# A nanobody interface with a TPR repeat-containing protein

The target was a TPR repeat-containing protein from *Nitratireductor pacificus*.

Target sequence: MMHEELKPTEQAAFDRANRGIELGVDAKHAQSLEEWRAATEIVGSGDVREDLAQWVKSGYGAALYDTGAYAEAIEIALETLQWSEAQRSVLSLLTVARSQLALGYTDAAKPYLQKIHERIGADIYEQFEDDKHATIRSAL

Starting nanobody, numbered sequentially rather than by an antibody scheme: QVQLVESGGALVQPGGSLRLSCAASGFTFIFLYMRWYRQAPGKEREWVAGMILDIDFKSYEDSVKGRFTISRDDARNTVYLQMNSLKPEDTAVYYCNVASKKEYWGQGTQVTVSS

Co-folded model of the target and the binder:
Amino acid sequence: MMHEELKPTEQAAFDRANRGIELGVDAKHAQSLEEWRAATEIVGSGDVREDLAQWVKSGYGAALYDTGAYAEAIEIALETLQWSEAQRSVLSLLTVARSQLALGYTDAAKPYLQKIHERIGADIYEQFEDDKHATIRSAL
Amino acid sequence: QVQLVESGGALVQPGGSLRLSCAASGFTFIFLYMRWYRQAPGKEREWVAGMILDIDFKSYEDSVKGRFTISRDDARNTVYLQMNSLKPEDTAVYYCNVASKKEYWGQGTQVTVSS
């Protein structure tokens, strides 16, 4: 069975996203964000698989959250939300919910927390710091 | 907690094949990108192949394209690396890696390609 060749734009976007992941794990969030931004620009300008474009954008939203850019993180994550939910991924939901809680918008976060819980059950608590757990319990 | 266990490493002759396995347990990740790395003696660890599980997207380092194939078995939470046309320069300890909010590594499995 032969693999389909990656387009140069797909490989370039993936390489930048992969670099973004490595930097993010090392807590170099500003540098990580720049790699994710570059990956996002590549998929926005090129002929790439739509699922890769959505995956890159969902990671970019999470990278924005990691730097404290909560309003922008919400904006980007909402753009990928419908796709993310269709793929069993909760990343875009998590970005919206985490950013809304960080901004103090607890009521706005509630429907997103409920959707996350529908998808991953009790594992939702591992996705938030301990000081958010009481809020999550109240919303569910 | 997430645990990754690699297996399948062996001594093989040049031109041979091996299939490595990476069994994941303890958690289903939300943003799951599984990768294979390798580290030859005296060298830095290098990325070999990766798979974005949510979208069935696969990518390979240039020197292994056409020879290595990454795949998965969702029922067993296992990712595979099929290695064909093995060369002496493929000799390394192969590591499975998952990165999301945290990074998880297996202990590695030794692949030796020697005539």

All structures and binding outcomes described here were computed predictions, not measurements.

## The surface around target Ile21

The first candidate, A99W+K101S in CDR3, improved predicted affinity. Binder Ala99 had only grazed target Ile21 and Val25, whereas Trp99 packed against Ile21, Trp36 and Leu91. Binder Lys101 had lain against the like-charged target Arg98; Ser101 instead hydrogen-bonded to Gln127, and binder Lys102 gained a hydrogen bond to the backbone of target Glu126. Hydrophobic burial and relief of repulsion may both have helped, and both swaps were carried forward.

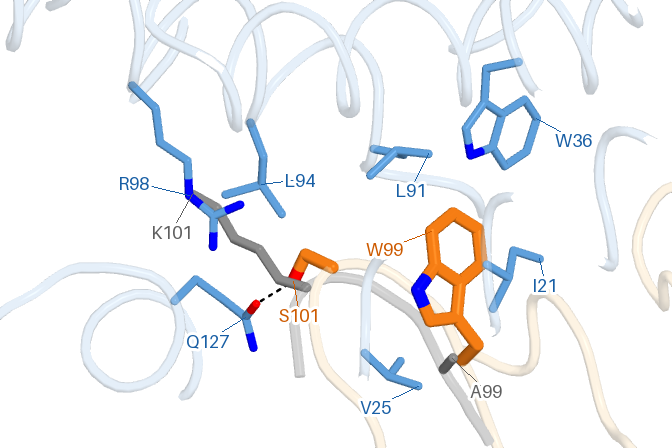
A99W+K101S near target Ile21, Trp36, Leu91, Arg98 and Gln127, with old side chains in gray overlaid on the new pose, new ones in orange and target residues in blue. Throughout, dashed lines are the polar contacts of just the one model drawn; a bond that most other predictions lack is treated as absent in the text.

With I52T+W99K, binding was predicted to be far looser than for the best design so far. Binder Ile52, in CDR2, had rested on target Phe14 and Trp55, and binder Trp99 on the Ile21 patch. Both swaps put polar groups at hydrophobic contacts, but no reliable pose emerged to show which mattered.

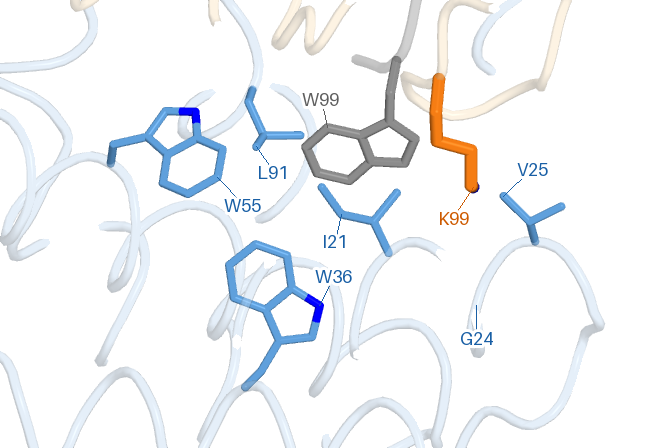
W99K beside target Ile21, Val25, Trp36, Trp55 and Leu91.

W99K+E103D left modelled binding about the same. Binder Lys99 retained only target Ile21, while Asp103 lay against target Val25 as the glutamate had. Binder Lys102 lost its hydrogen bond, and Ile30 reached target Gln127. Tryptophan at 99 thus appeared dispensable here, which cast suspicion on I52T in the preceding candidate.

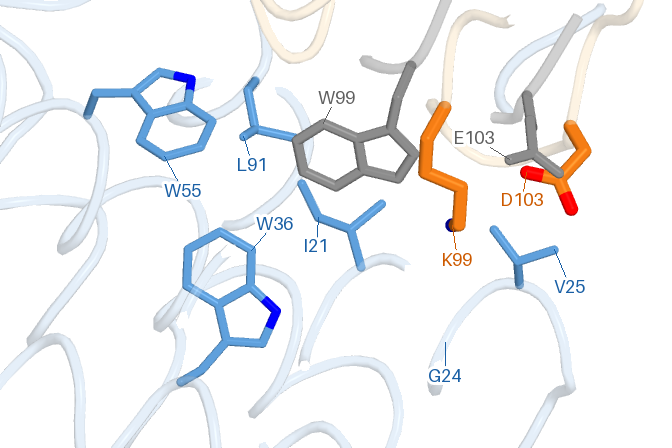
W99K+E103D with target Ile21, Val25, Trp36 and Leu91.

All told, the Y33R candidate was expected to bind far more weakly. In CDR1, binder Tyr33 had packed against target Phe14, Ile21 and Trp55 and hydrogen-bonded to Asn18. The arginine variant could not be placed with confidence; a flexible, charged side chain probably suited this largely nonpolar surface poorly.

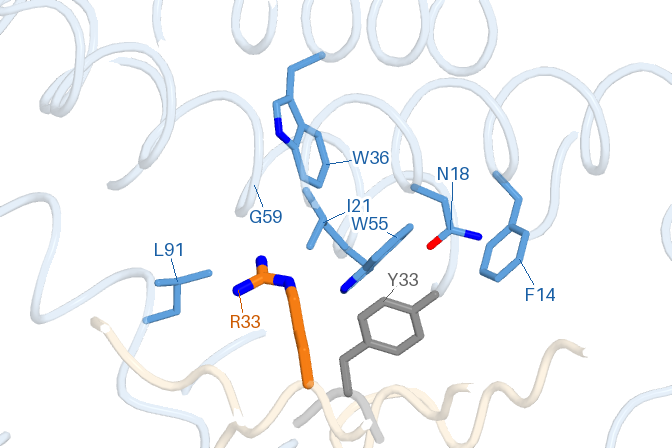
Y33R among target Phe14, Asn18, Ile21 and Trp55.

## The region of target Arg88 and Ile120

Against the best design so far, T28R+K102T ranked about equally for predicted binding. Binder Thr28 in CDR1 had lacked a stable partner, whereas Arg28 leaned on target Ile120 and hydrogen-bonded to its backbone. Binder Thr102 gave up the lysine's bond to target Glu126, although binder Tyr104 formed one to that residue. Gains and losses may have cancelled.

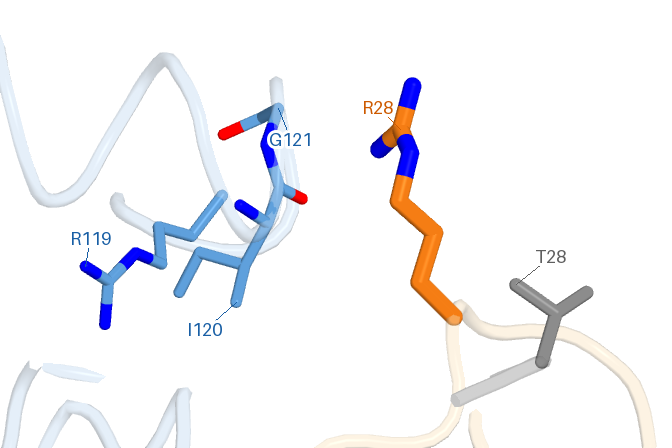
T28R beside target Arg119, Ile120 and Gly121.

Computed affinity was maintained with F29D+D56E. Binder Phe29 had packed against target Arg88; Asp29 kept that contact, added a salt bridge to it and touched Arg119. In CDR2, binder Asp56 had scarcely reached target Arg49, while Glu56 met His3 through packing and a backbone hydrogen bond. Binder Phe57 also reached target Glu10. The contacts did not explain why these additions brought no benefit.

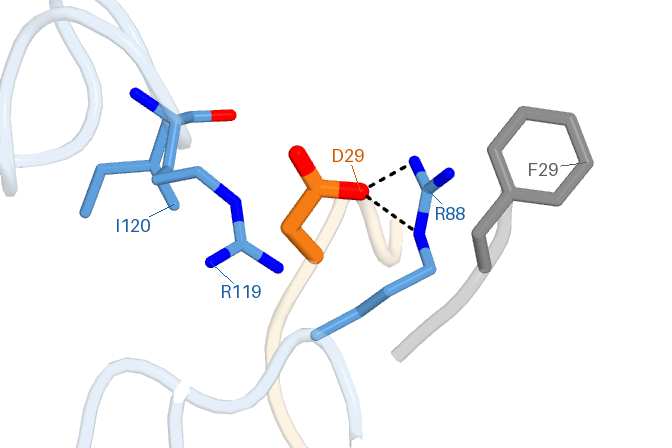
F29D near target Arg88, Arg119 and Ile120, with the old binder overlaid on the new pose.

The CDR1 swap I30T made no appreciable difference to predicted binding. Binder Ile30 had packed against target Ile120, whereas the Thr30 replacement hydrogen-bonded to the Gln87 backbone. Binder Phe29 picked up target Val90 and Ile120, perhaps offsetting lost contacts with target Ser89 and Leu52.

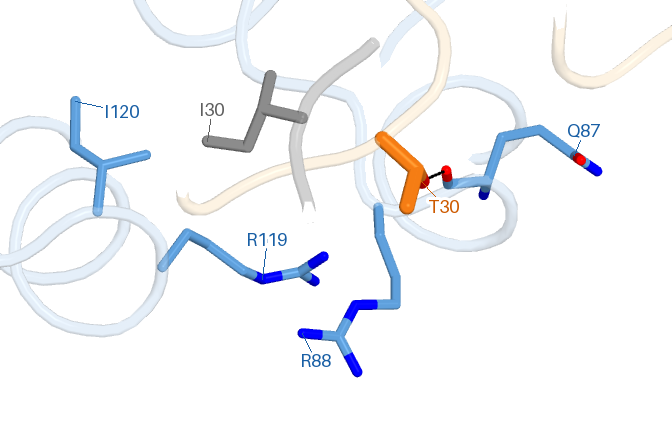
I30T with target Gln87, Arg88, Arg119 and Ile120.

## The helix bearing target Asn18 and Glu22

R35Y, in CDR1, was predicted to bind far more loosely than the best design so far. Binder Arg35 had only brushed target Asn18, Ile21 and Glu22, yet the tyrosine variant yielded no trustworthy pose. Such light contacts did not explain the loss, though a positive charge near Glu22 may have mattered, or the ring may not have fitted.

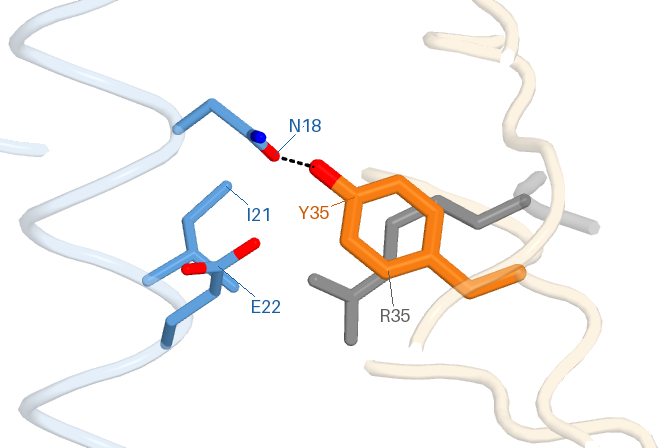
R35Y facing target Asn18, Ile21 and Glu22.

## CDR2 and the patch around target Asp51

I55Y+E103T made the nanobody a worse predicted binder. Its Ile55 had packed against target Asp51, Leu52 and Trp83, with a backbone hydrogen bond to Arg49; tyrosine kept only Asp51. Binder Thr103 largely withdrew from target Val25, and binder Leu32 and Trp47 lost target Ser89 and Phe14, respectively. Either swap could have contributed.

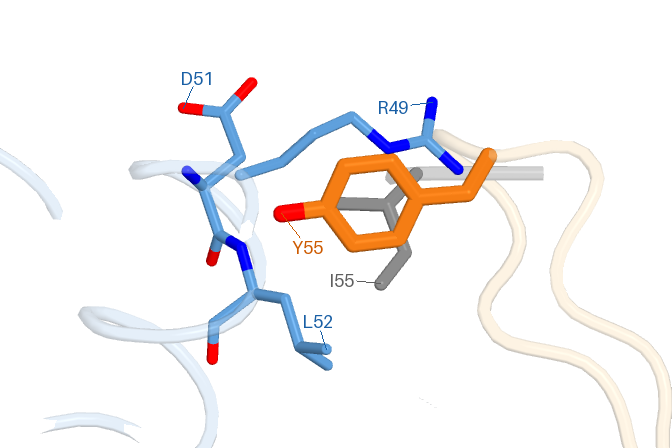
I55Y near target Arg49, Asp51 and Leu52, with the old binder overlaid on the new pose.

Overall, I55W alone was also expected to bind more weakly. The new indole touched target Arg49, Asp51 and Leu52 but lacked isoleucine's backbone hydrogen bond and its contact with Trp83. Although binder Trp99 gained target Gly59, binder Leu32, Trp47 and Phe57 each lost packing, suggesting that the bulky ring disturbed the wider fit.

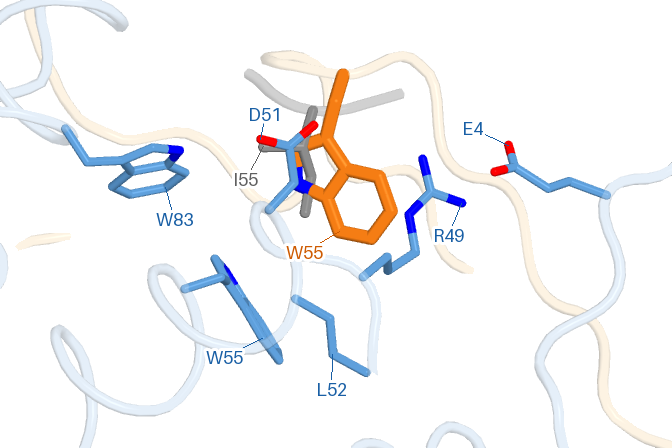
I55W among target Arg49, Asp51, Leu52, Trp55 and Trp83.

Compared with the best design so far, I55L+D56Q ranked about level for modelled binding. Binder Leu55 lost target Leu52 and Trp83 but preserved the Asp51 contact and the backbone bond to Arg49. Binder Gln56 reached target His3, and binder Phe29 reached Ile120. An aliphatic residue of isoleucine's size seemed acceptable at 55.

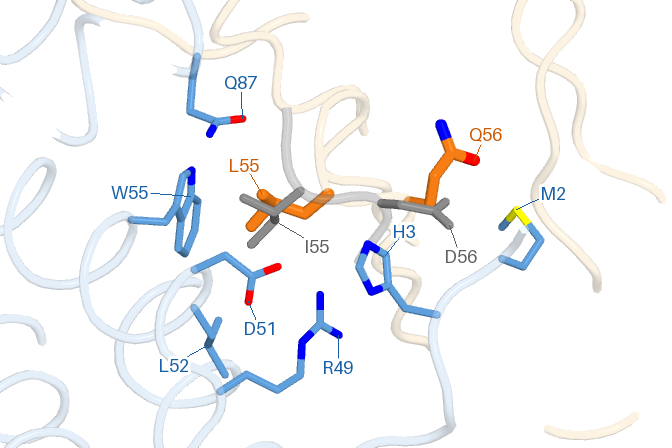
I55L+D56Q with target His3, Arg49, Asp51 and Leu52.

Predicted affinity worsened sharply with I55H+W99F. No dependable pose showed what became of binder Ile55's hold on the Asp51 patch or Trp99's on the Ile21 patch. Because position 99 had accepted lysine in one candidate, the polar ring at 55 was the likelier cause, though it was not tested alone.

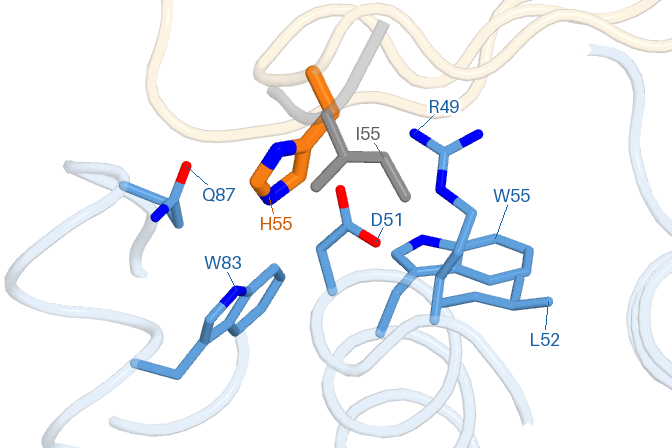
I55H beside target Arg49, Asp51, Leu52 and Trp83.

I55W+K102H was modelled as far looser than the best design so far. The tryptophan contacted target Met2, Asp51, Leu52 and Trp55, again without the bond to Arg49. Binder His102 lay against target Gln127 instead of bonding to Glu126, and binder Tyr33 and Trp47 both left target Phe14. The drop exceeded that for I55W alone, so histidine probably added a cost in this setting.

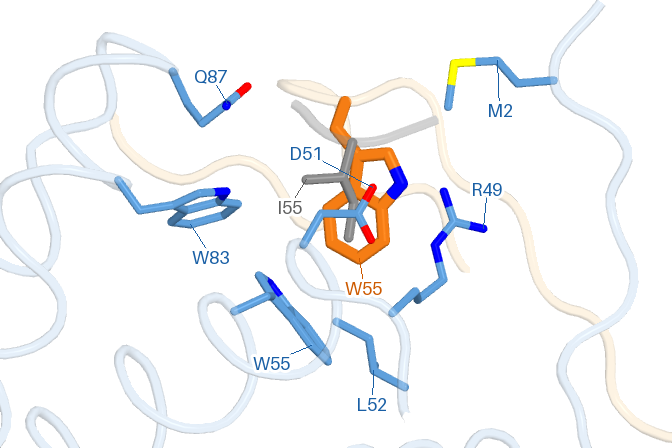
I55W with target Met2, Arg49, Asp51, Leu52 and Trp55.

## CDR1 and CDR2 from target Phe14 to Ser89

The CDR2 swap S59L made computed binding far worse. Binder Ser59 had hydrogen-bonded to target Gln11 while touching Phe14. Leucine packed against Leu6 and Phe14 but had no hydroxyl for that bond, and binder Trp47 lost its Phe14 contact. The site appeared to prefer a small polar residue.

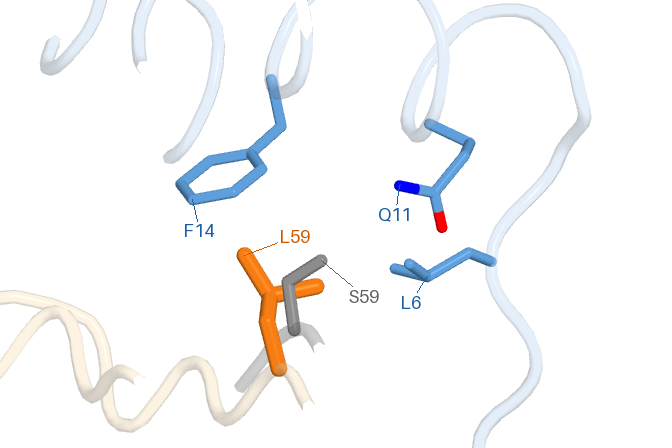
S59L beside target Leu6, Gln11 and Phe14.

Taken together, F29S+I52Y gave stronger predicted binding. Binder Tyr52 kept isoleucine's contact with target Phe14, lost Trp55 and hydrogen-bonded to Asn18. Binder Ser29 left target Arg88 and only skimmed Ile120 and Asp123. The pose shifted: binder Tyr33 released target Phe14 and Asn18, binder Arg35 bonded to Asn18, framework Trp47 moved from Phe14 to Glu22, and binder Met51 met target Met2. Tyrosine's pairing of ring and hydroxyl offered a plausible explanation, but neither swap was isolated. Both were carried forward.

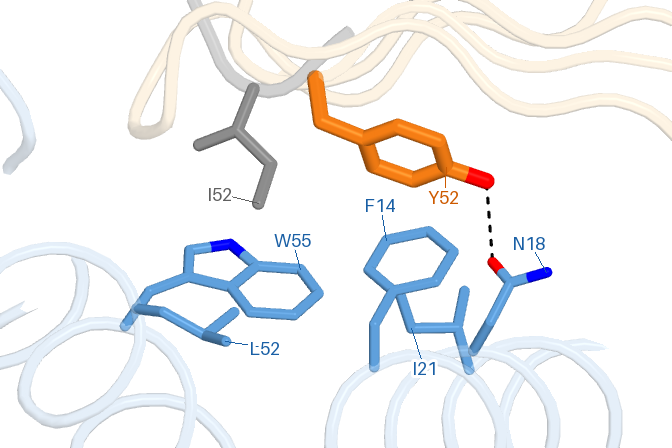
I52Y among target Phe14, Asn18, Ile21, Leu52 and Trp55.

Set against this new best design so far, I55F ranked lower for predicted binding. Like the isoleucine, binder Phe55 contacted target Phe14, Asp51, Leu52 and Trp55 and kept the backbone bond to Arg49, so local contacts did not explain the decline. Elsewhere, binder Tyr37 gained target Glu22 while binder Tyr33, Trp47 and Asp56 lost packing, perhaps in accommodating the ring.

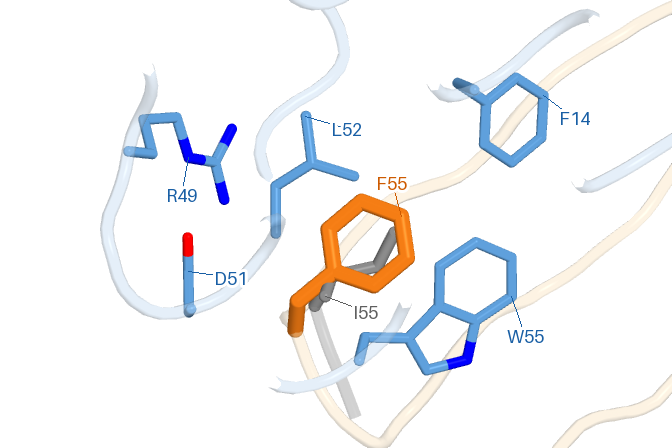
I55F with target Phe14, Arg49, Asp51, Leu52 and Trp55.

With L32S in CDR1, predicted affinity improved, and the swap was kept. Binder Leu32 had packed against target Ser89, which Ser32 hardly reached. Binder Ser101 gained target Ile120, while binder Tyr33 lost target Trp55. The contacts gave no clear reason, although a smaller, polar residue beside this target loop may have let the nanobody settle more comfortably.

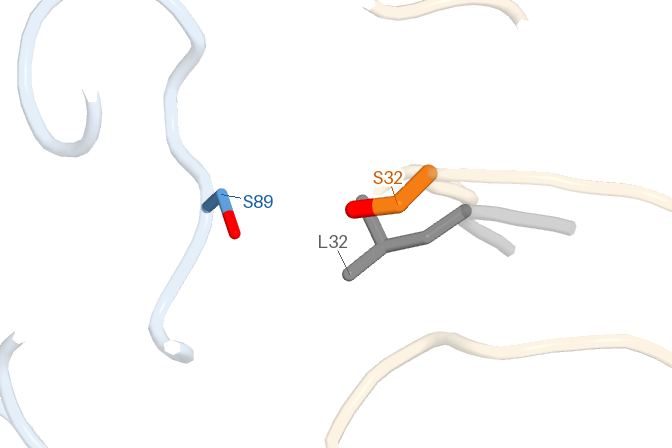
L32S beside target Ser89.

## The interface as a whole

The best design overall carried F29S+L32S+I52Y+A99W+K101S. It had a confidently modelled interface and was predicted to bind far better than the starting nanobody.

Final sequence: QVQLVESGGALVQPGGSLRLSCAASGFTSIFSYMRWYRQAPGKEREWVAGMYLDIDFKSYEDSVKGRFTISRDDARNTVYLQMNSLKPEDTAVYYCNVWSSKEYWGQGTQVTVSS

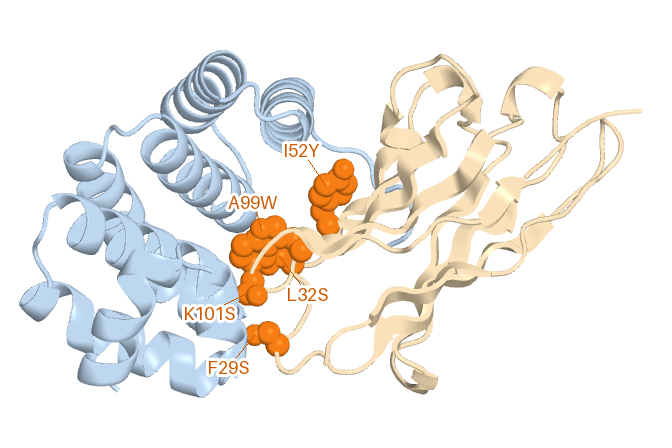
The final complex, with the target in pale blue, the binder in pale orange and side chains differing from the start as orange spheres.

The predictions favored a binder that covered target Phe14 and Trp55 with CDR2. This meant tyrosine at binder position 52, also hydrogen-bonding to target Asn18; a medium-sized aliphatic residue at 55, with a backbone bond to target Arg49; and Phe57 and a small Ser59 against Phe14. Alongside them, binder Tyr33 covered target Ile21, while binder Arg35 and Tyr37 held target Glu22 through a salt bridge and a hydrogen bond.

In CDR3, the favored arrangement placed Trp99 on target Leu91, a small neutral Ser101 at Gln127, Lys102 in a salt bridge with Glu126, and Glu103 with framework Trp105 on Val25. Binder positions 28 to 30 and 56 tolerated the swaps tried, and serine was preferred to leucine at 32.

The predictions argued against rings at binder position 55, arginine at 33, tyrosine at 35, leucine at 59 and, less certainly, threonine at 52. Extra polar contacts at the tolerant positions were not enough to improve predicted binding.